Scientist: The target is an HPt (histidine-containing phosphotransfer) domain-containing protein from Actinomycetes: MTTAPVIDTDALGRLGEQLGDPEVLCGFIRRYEKMLDQRVERLHHALNTQDHEDWMDAVLSLKTSSAMAGAAALSQLAAELQDHLAKRPPDPVRWPVTDCLDSVMAKLRHLAKETARQLQLFLDRLSGGSQPA

The starting design is a 90-residue minibinder: MKKKVDAETIKAFIKELSKVIINEIERYAKKGNKKLAEKFEDLLKTLSEKAENFTQDDFKDMLEFVDKAFDAKDDEKEELVEKFLKKLKK

In silico complex, binder last:
């Protein structure tokens, strides 16, 4: 399911209004962006080393932080991966082939890149800057 | 005077975290880590009970838990769960 929006701006807007202080939300989004590459890299490492415990922690970290940041597409992809991993018995001899890993990581990296770009645009709008088109 | 967050907005966030907590309960029960599984069960219950009175401080604490707990190994995770539980129960 790749039809979720990259960023759920309605959800972020509602949360910002409820918090009353946009810096609480902005601070969380900045931390999320800062941590995003680390979380994707951790997941890649756990999959590469066939560390089932670490990949579950890594995918849950990515899923939940993305859900909290309004990164709907990335949260959905992480949830789909979590479901796939949780339903398979661990089998280090039969770990998915390299092309499956490359495909999964390409999707995650693409969405992470778009997510970071759109979150930065969101943060720029909150700081009130005019942008020449 | 504690600022509350809108319950409908928070329900979506608590729902997503609760799904993860349910998975952790199952995972740690299967591993034989009864203590950690029971702490996650208590966390799930406490979050459900607190949802209608969730404050901005509770939300900040939840974000800190999410930032740290799933990056931690089991011993640190247990400490983080206990810390978050104590904050929610106050």

How does it sit?

Colleague: Mainly on its first and third helices. Its hydrophobic residues cover target Leu15, Leu19, Phe28 and Met68, while charged ones pair with target Arg31, Arg39, Arg42, Glu53 and Asp57. Every structure and binding effect here is computed, not measured.

Scientist: Binder Val66 rests against target Thr64 and Met68. Does p.Val66Gly weaken binding?

Colleague: Yes, it is predicted to. Glycine only grazes Met68, and probably sacrifices both packing and helix stability.

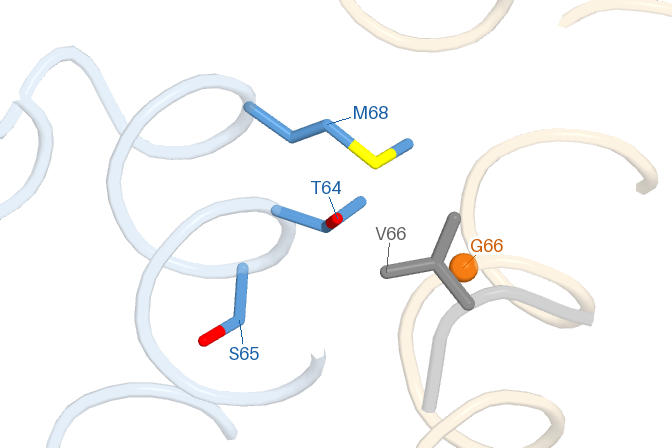
Change p.Val66Gly beside target Thr64, Ser65 and Met68, with the old side chain gray, the new orange and target residues blue. Dashes in these pictures mark polar contacts in a single prediction; a bond that most other predictions lack is treated as absent in the text.

Scientist: Binder Phe13 lies against target Leu15 and Met68. Is p.Phe13Tyr affinity-enhancing, affinity-reducing or neutral?

Colleague: Affinity-enhancing in the prediction, so it becomes the current lead. Tyrosine keeps both contacts and adds a hydrogen bond to Met68's backbone, the likely benefit.

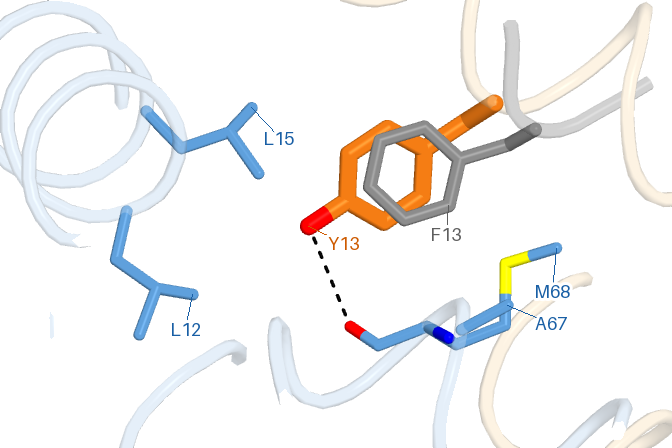
Change p.Phe13Tyr beside target Leu15 and Met68.

Scientist: Binder Glu16 grazes target Met68; binder Arg27 forms salt bridges with target Glu53 and Asp57. Say what p.Glu16Leu/p.Arg27Tyr does to the interaction.

Colleague: It greatly loosens the modelled interaction, and the pose shifts. Leucine contacts Met68 and tyrosine hydrogen-bonds to Asp57, but that probably cannot replace the salt bridges.

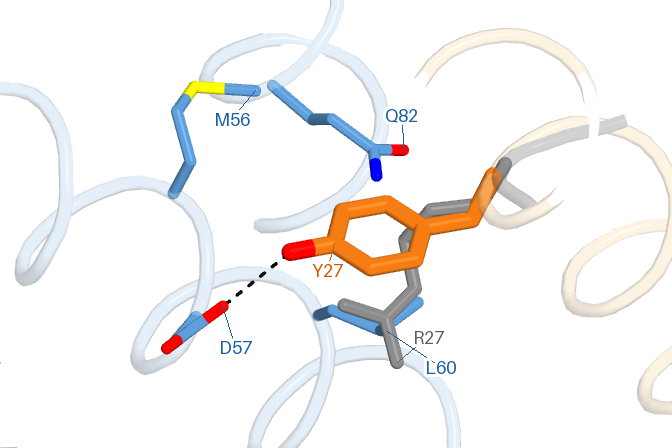
Change p.Arg27Tyr near target Asp57 and Leu60, with the old binder overlaid on the new pose.

Scientist: Binder Phe59 contacts target Leu15 and Leu19. What's the verdict on p.Phe59Leu?

Colleague: Indifferent: no real predicted change, so it isn't kept. Leucine holds both contacts and reaches target Gln18, suggesting the ring is dispensable.

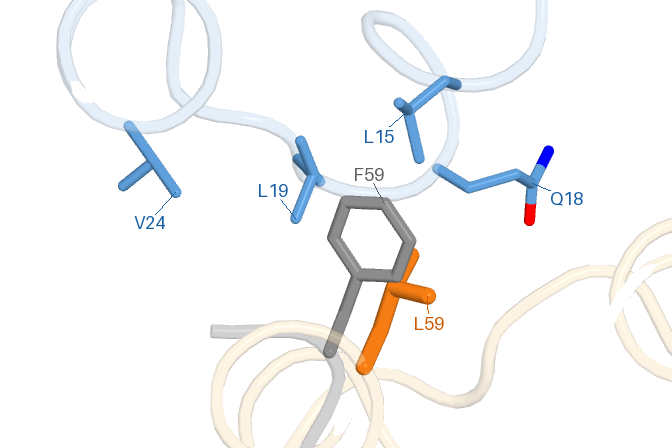
Change p.Phe59Leu beside target Leu15, Gln18 and Leu19.

Scientist: What happens with p.Val66Ala, at the valine touching target Thr64 and Met68?

Colleague: Predicted binding stays level, and the current lead stands. Alanine only brushes those residues, so glycine's penalty may owe more to flexibility than to lost packing.

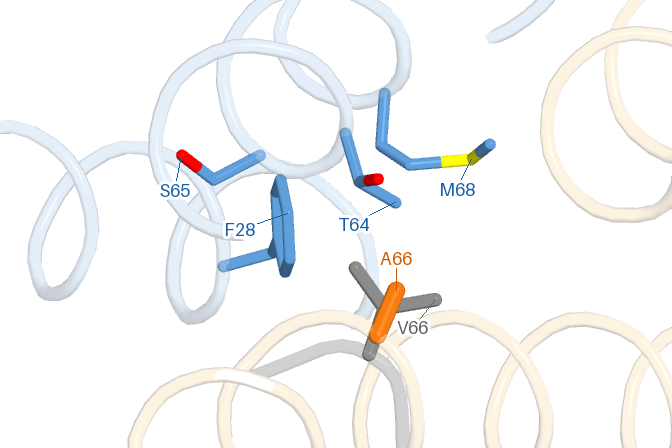
Change p.Val66Ala beside target Thr64 and Met68.

Scientist: Binder Val5 skims target Leu15, Gln18 and Leu19, and binder Glu16 skims target Met68. Does p.Val5Tyr/p.Glu16Leu weaken binding?

Colleague: Yes, computed binding is weaker. Tyrosine settles against Gln18 and Leu19, and leucine against target Ala67, while binder Arg27 leaves target Met56. These contacts don't clearly explain the decline.

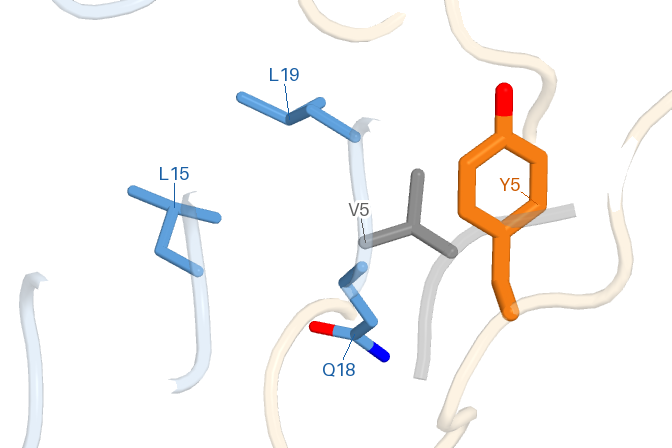
Change p.Val5Tyr beside target Leu15, Gln18 and Leu19.

Scientist: Binder Lys4 grazes target Gln18, while binder Arg27 holds its salt bridges and Val66 meets target Thr64 and Met68. Classify p.Lys4Glu/p.Arg27Asn/p.Val66Asn.

Colleague: Strongly affinity-reducing, as predicted, with no reliable pose. Removing salt bridges and putting a polar group beside Met68 could both contribute.

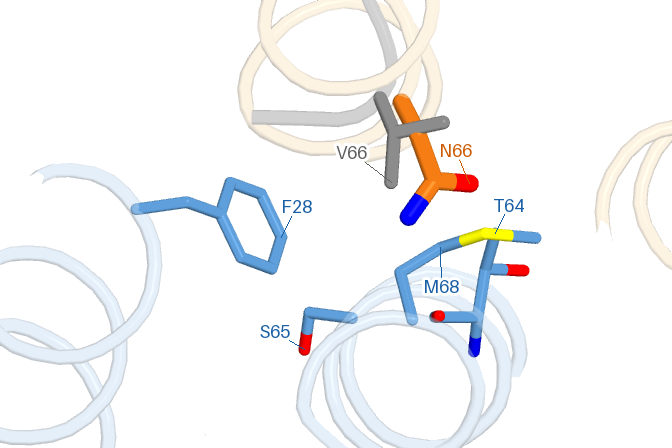
Change p.Val66Asn overlaid on the earlier pose, near target Thr64 and Met68.

Scientist: Binder Glu16 brushes target Met68; binder Lys31 and Lys77 pair with target Glu53 and Asp57, respectively. What does p.Glu16Val/p.Lys31Arg/p.Lys77Arg do?

Colleague: It sharply loosens the predicted interaction. Valine contacts Met68 and Arg77 keeps its bridge, but binder positions 27 and 31 both lose their bridges to Glu53, a plausible cause.

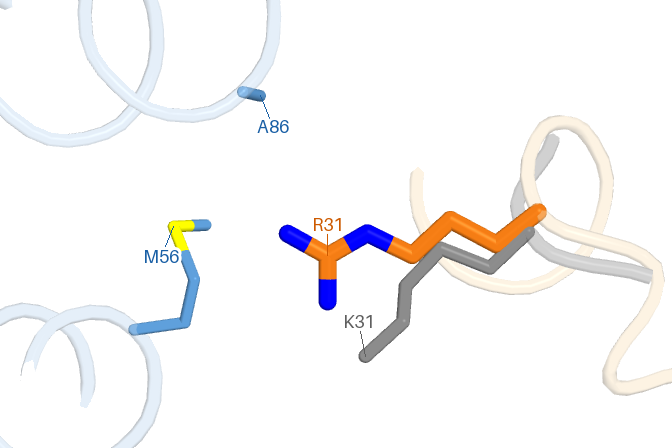
Change p.Lys31Arg near target Met56 and Ala86, with the old binder overlaid on the new pose.

Scientist: Binder Val20 lightly touches target Lys63 and Thr64, and binder Asn23 skims target Met56, Leu60 and Gln82. Your verdict on p.Val20Thr/p.Asn23Asp?

Colleague: Favorable: stronger predicted binding, making this the current lead. Both residues rest on Leu60. Threonine hydrogen-bonds to Thr64, while aspartate pairs with Lys63 and hydrogen-bonds to Gln82. Matching these polar partners probably helps, though neither change is isolated.

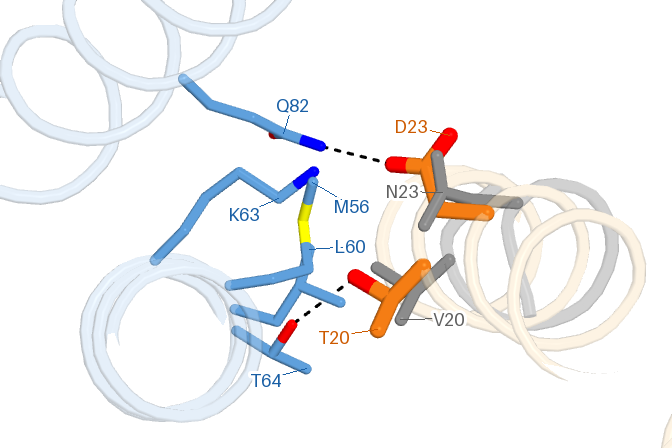
Changes p.Val20Thr/p.Asn23Asp beside target Leu60, Lys63, Thr64 and Gln82.

Scientist: Binder Phe59 contacts target Leu15 and Leu19. Binder Asp67 touches target Phe28 and pairs with target Arg31; neighboring Lys68 has no steady partner. What happens with p.Phe59Leu/p.Asp67Leu/p.Lys68Asn?

Colleague: Binding is expected to improve, and all three join the current lead. Leu67 lies against target Phe28, Arg31 and Tyr32, Leu59 adds target Gln18, and Asn68 grazes target Arg31 and Arg39. Since p.Phe59Leu alone is neutral earlier, hydrophobic packing at 67 is a plausible but unproven explanation.

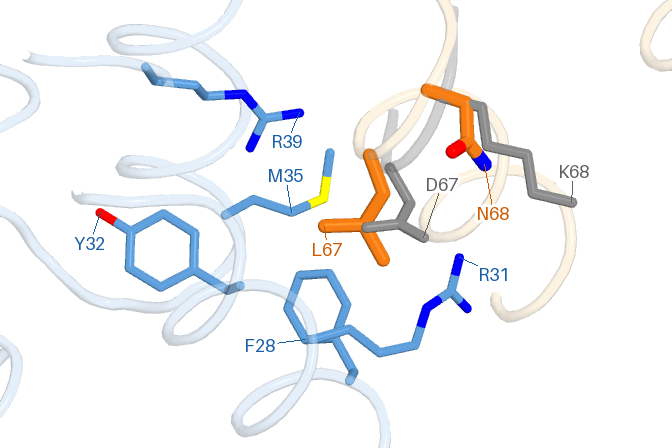
Changes p.Asp67Leu/p.Lys68Asn beside target Phe28, Arg31, Tyr32 and Arg39.

Scientist: Binder Thr20 touches target Leu60 and hydrogen-bonds to target Thr64. Does p.Thr20Glu weaken binding?

Colleague: Yes, in the prediction. Glutamate gains a salt bridge with target Lys63 but loses the hydrogen bond. A small, uncharged polar group may fit better here.

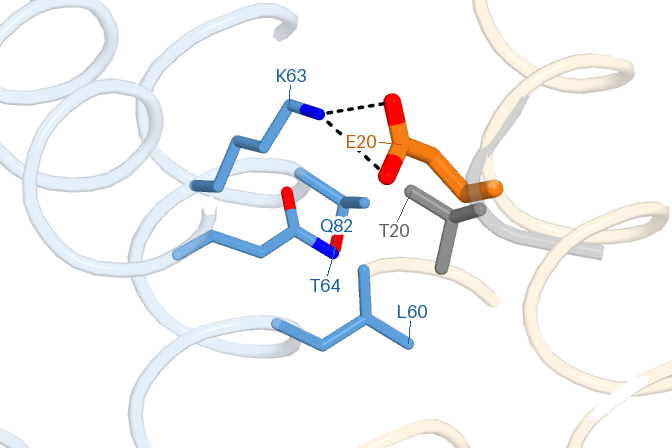
Change p.Thr20Glu beside target Leu60, Lys63 and Thr64.

Scientist: Binder Thr9 touches target Gln18, binder Gln56 bonds to that residue's backbone, and binder Lys77 pairs with target Asp57. Classify p.Thr9Asp/p.Gln56Thr/p.Lys77Tyr.

Colleague: Strongly affinity-reducing, as modelled. Thr56 preserves its position's contacts, but tyrosine loses the bridge, and Asp9, although hydrogen-bonded to Gln18, sits near target Glu17. Poorer charge matching probably hurts.

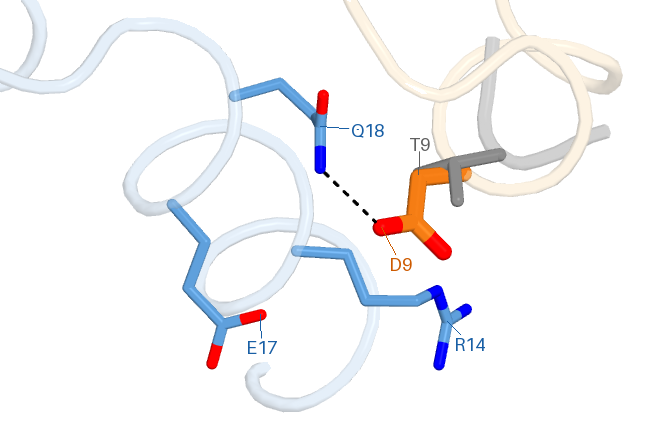
Change p.Thr9Asp beside target Arg14, Glu17 and Gln18.

Scientist: Binder Leu59 meets target Leu15, Gln18 and Leu19. Say what p.Leu59Met does.

Colleague: Nothing notable; the predicted interaction holds, and leucine stays. Methionine still covers both target leucines, which seems sufficient.

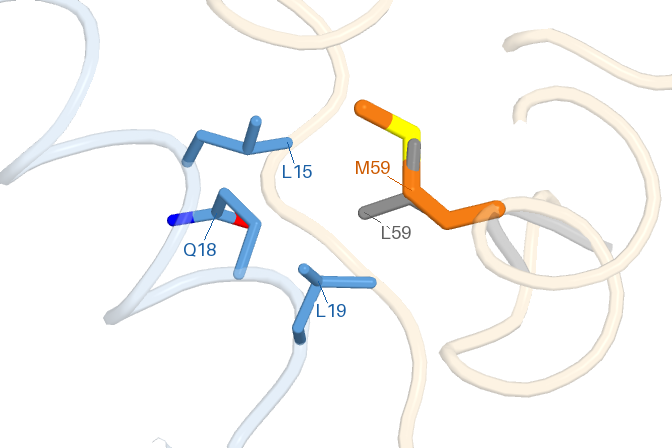
Change p.Leu59Met beside target Leu15, Gln18 and Leu19.

Scientist: Binder Glu16 contacts target Ala67, binder Leu17 brushes target Thr64 and Met68, and binder Glu64 pairs with target Arg31. What's the verdict on p.Glu16Asp/p.Leu17Gly/p.Glu64Asp?

Colleague: Indifferent: computed binding hardly moves, so none is kept. Asp64 retains the bridge, while positions 16 and 17 lose contacts that apparently contribute little.

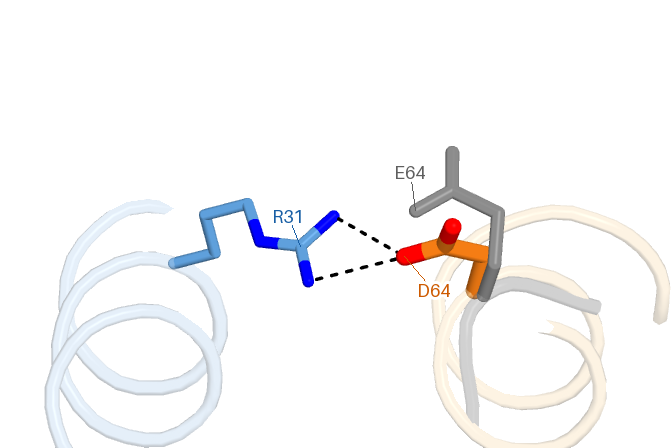
Change p.Glu64Asp beside target Arg31.

Scientist: Binder Ser48 has no steady target contact, and binder Ala72 grazes target Asp57. What happens with p.Ser48Gln/p.Ala72Val?

Colleague: Predicted binding deteriorates severely, and no dependable pose emerges. The contacts don't explain it; added bulk might disturb the binder's second helix or the loop carrying its Asp71.

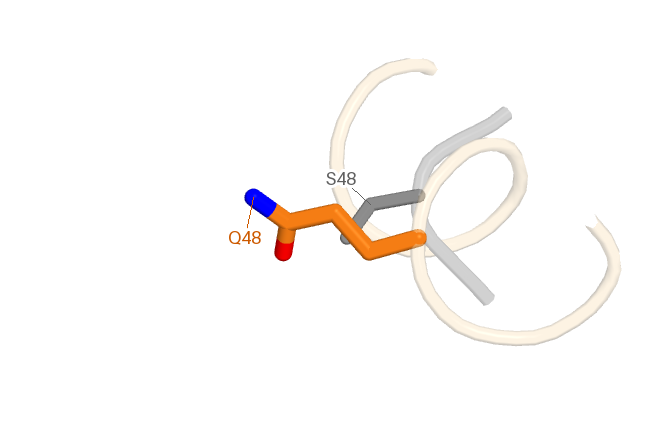
Change p.Ser48Gln overlaid on the earlier pose, with no target residue close enough to draw.

Scientist: Binder Thr9 touches target Gln18. Binder Tyr13 covers target Leu15 and Met68, now bonding to target Ala11's backbone, and binder Thr20 bonds to target Thr64. Does p.Thr9Asn/p.Tyr13Val/p.Thr20Phe weaken binding?

Colleague: Yes, predicted binding is far weaker. Asn9 keeps Gln18, but Val13 retains only Met68, and Phe20 touches Thr64 without a hydrogen bond. Losing both hydroxyl bonds and the Leu15 contact probably matters.

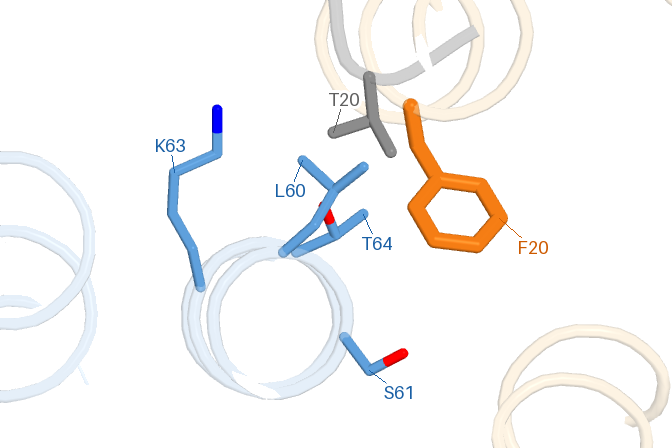
Change p.Thr20Phe beside target Leu60 and Thr64.

Scientist: Binder Lys31 pairs with target Glu53, and binder Leu63 nestles among target Leu15, Leu19, Phe28 and Met68. Classify p.Lys31Tyr/p.Leu63Met.

Colleague: Neutral in the prediction; the current lead stands. Methionine keeps those neighbors and tyrosine still touches Glu53, so Lys31's salt bridge looks dispensable.

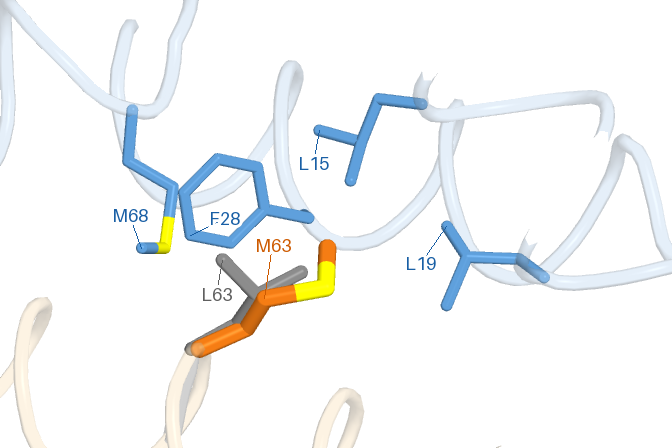
Change p.Leu63Met among target Leu15, Leu19, Phe28 and Met68.

Scientist: Binder Thr20 bonds to target Thr64, while binder Leu59 and Leu63 share target Leu15 and Leu19. What does p.Thr20Gln/p.Leu59Thr/p.Leu63Trp do?

Colleague: It greatly loosens the computed interaction. Gln20 loses the hydrogen bond, Thr59 keeps only Leu19, and Trp63 trades Leu19 for target Leu25. A poorer hydrophobic fit may compound the polar loss.

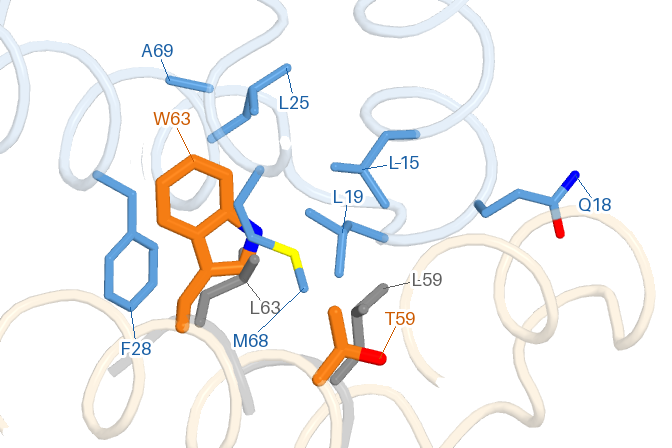
Changes p.Leu59Thr/p.Leu63Trp among target Leu15, Leu19, Leu25 and Phe28.

Scientist: Binder Glu16 touches target Ala67, binder Gln56 bonds to target Gln18's backbone, and binder Val66 meets target Thr64, Ser65 and Met68. Your verdict on p.Glu16Lys/p.Gln56Glu/p.Val66Ile?

Colleague: Unfavorable: weaker predicted binding. Isoleucine keeps valine's contacts, Lys16 only skims Ala67 and Met68, and Glu56 loses the backbone bond. That loss may contribute, since glutamate's side chain cannot donate a hydrogen bond.

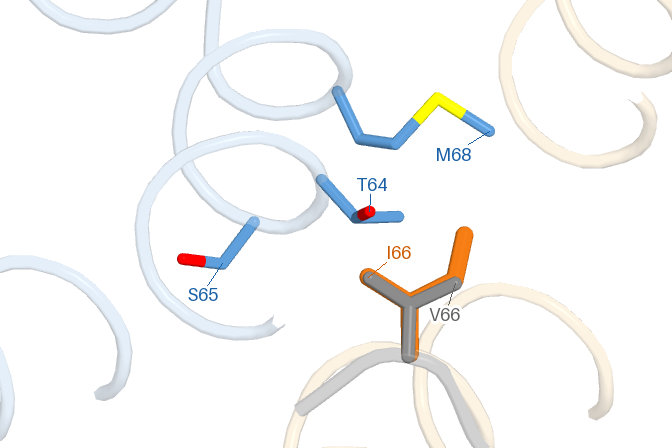
Change p.Val66Ile beside target Thr64, Ser65 and Met68.

Scientist: Which design is best overall?

Colleague: The one from round ten, carrying p.Phe13Tyr/p.Val20Thr/p.Asn23Asp/p.Phe59Leu/p.Asp67Leu/p.Lys68Asn. Its interface is confidently modelled, and its predicted binding is far better than the starting design's. Its sequence is: MKKKVDAETIKAYIKELSKTIIDEIERYAKKGNKKLAEKFEDLLKTLSEKAENFTQDDLKDMLEFVLNAFDAKDDEKEELVEKFLKKLKK

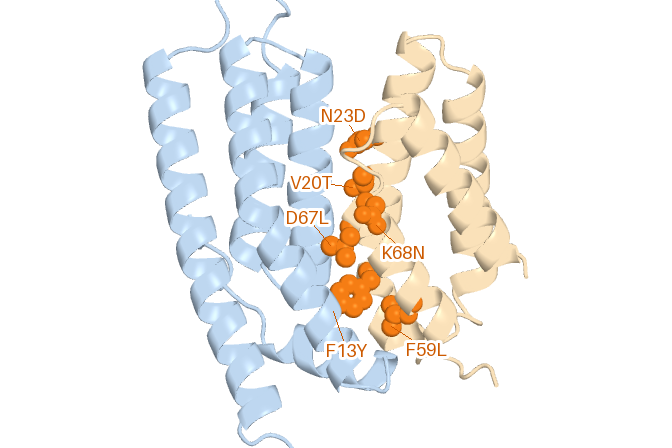
The final complex, with the target pale blue, the binder pale orange and side chains that differ from the start as orange spheres.

Scientist: So what does this target want from a binder?

Colleague: The predictions favor hydrophobic side chains at binder positions 59, 63 and 67, covering target Leu15, Leu19, Phe28, Tyr32 and Met68. Leucine serves at all three, methionine is tolerated at 59 or 63, and 66 accepts valine or alanine.

They also favor tyrosine at binder position 13, and binder Thr20 with Asp23 facing target Thr64, Lys63 and Gln82. Around these, keep binder Arg27 and Lys77 against the target's Glu53 and Asp57 patch, binder Asp71 against target Arg39 and Arg42, and a hydrogen-bond donor at binder position 56.

In the binder, avoid glycine at 66 and glutamate at 20. Less certainly, because they come in combined changes, avoid aspartate at 9, valine at 13, a polar residue at 59, tryptophan at 63, and added bulk at 48 or 72.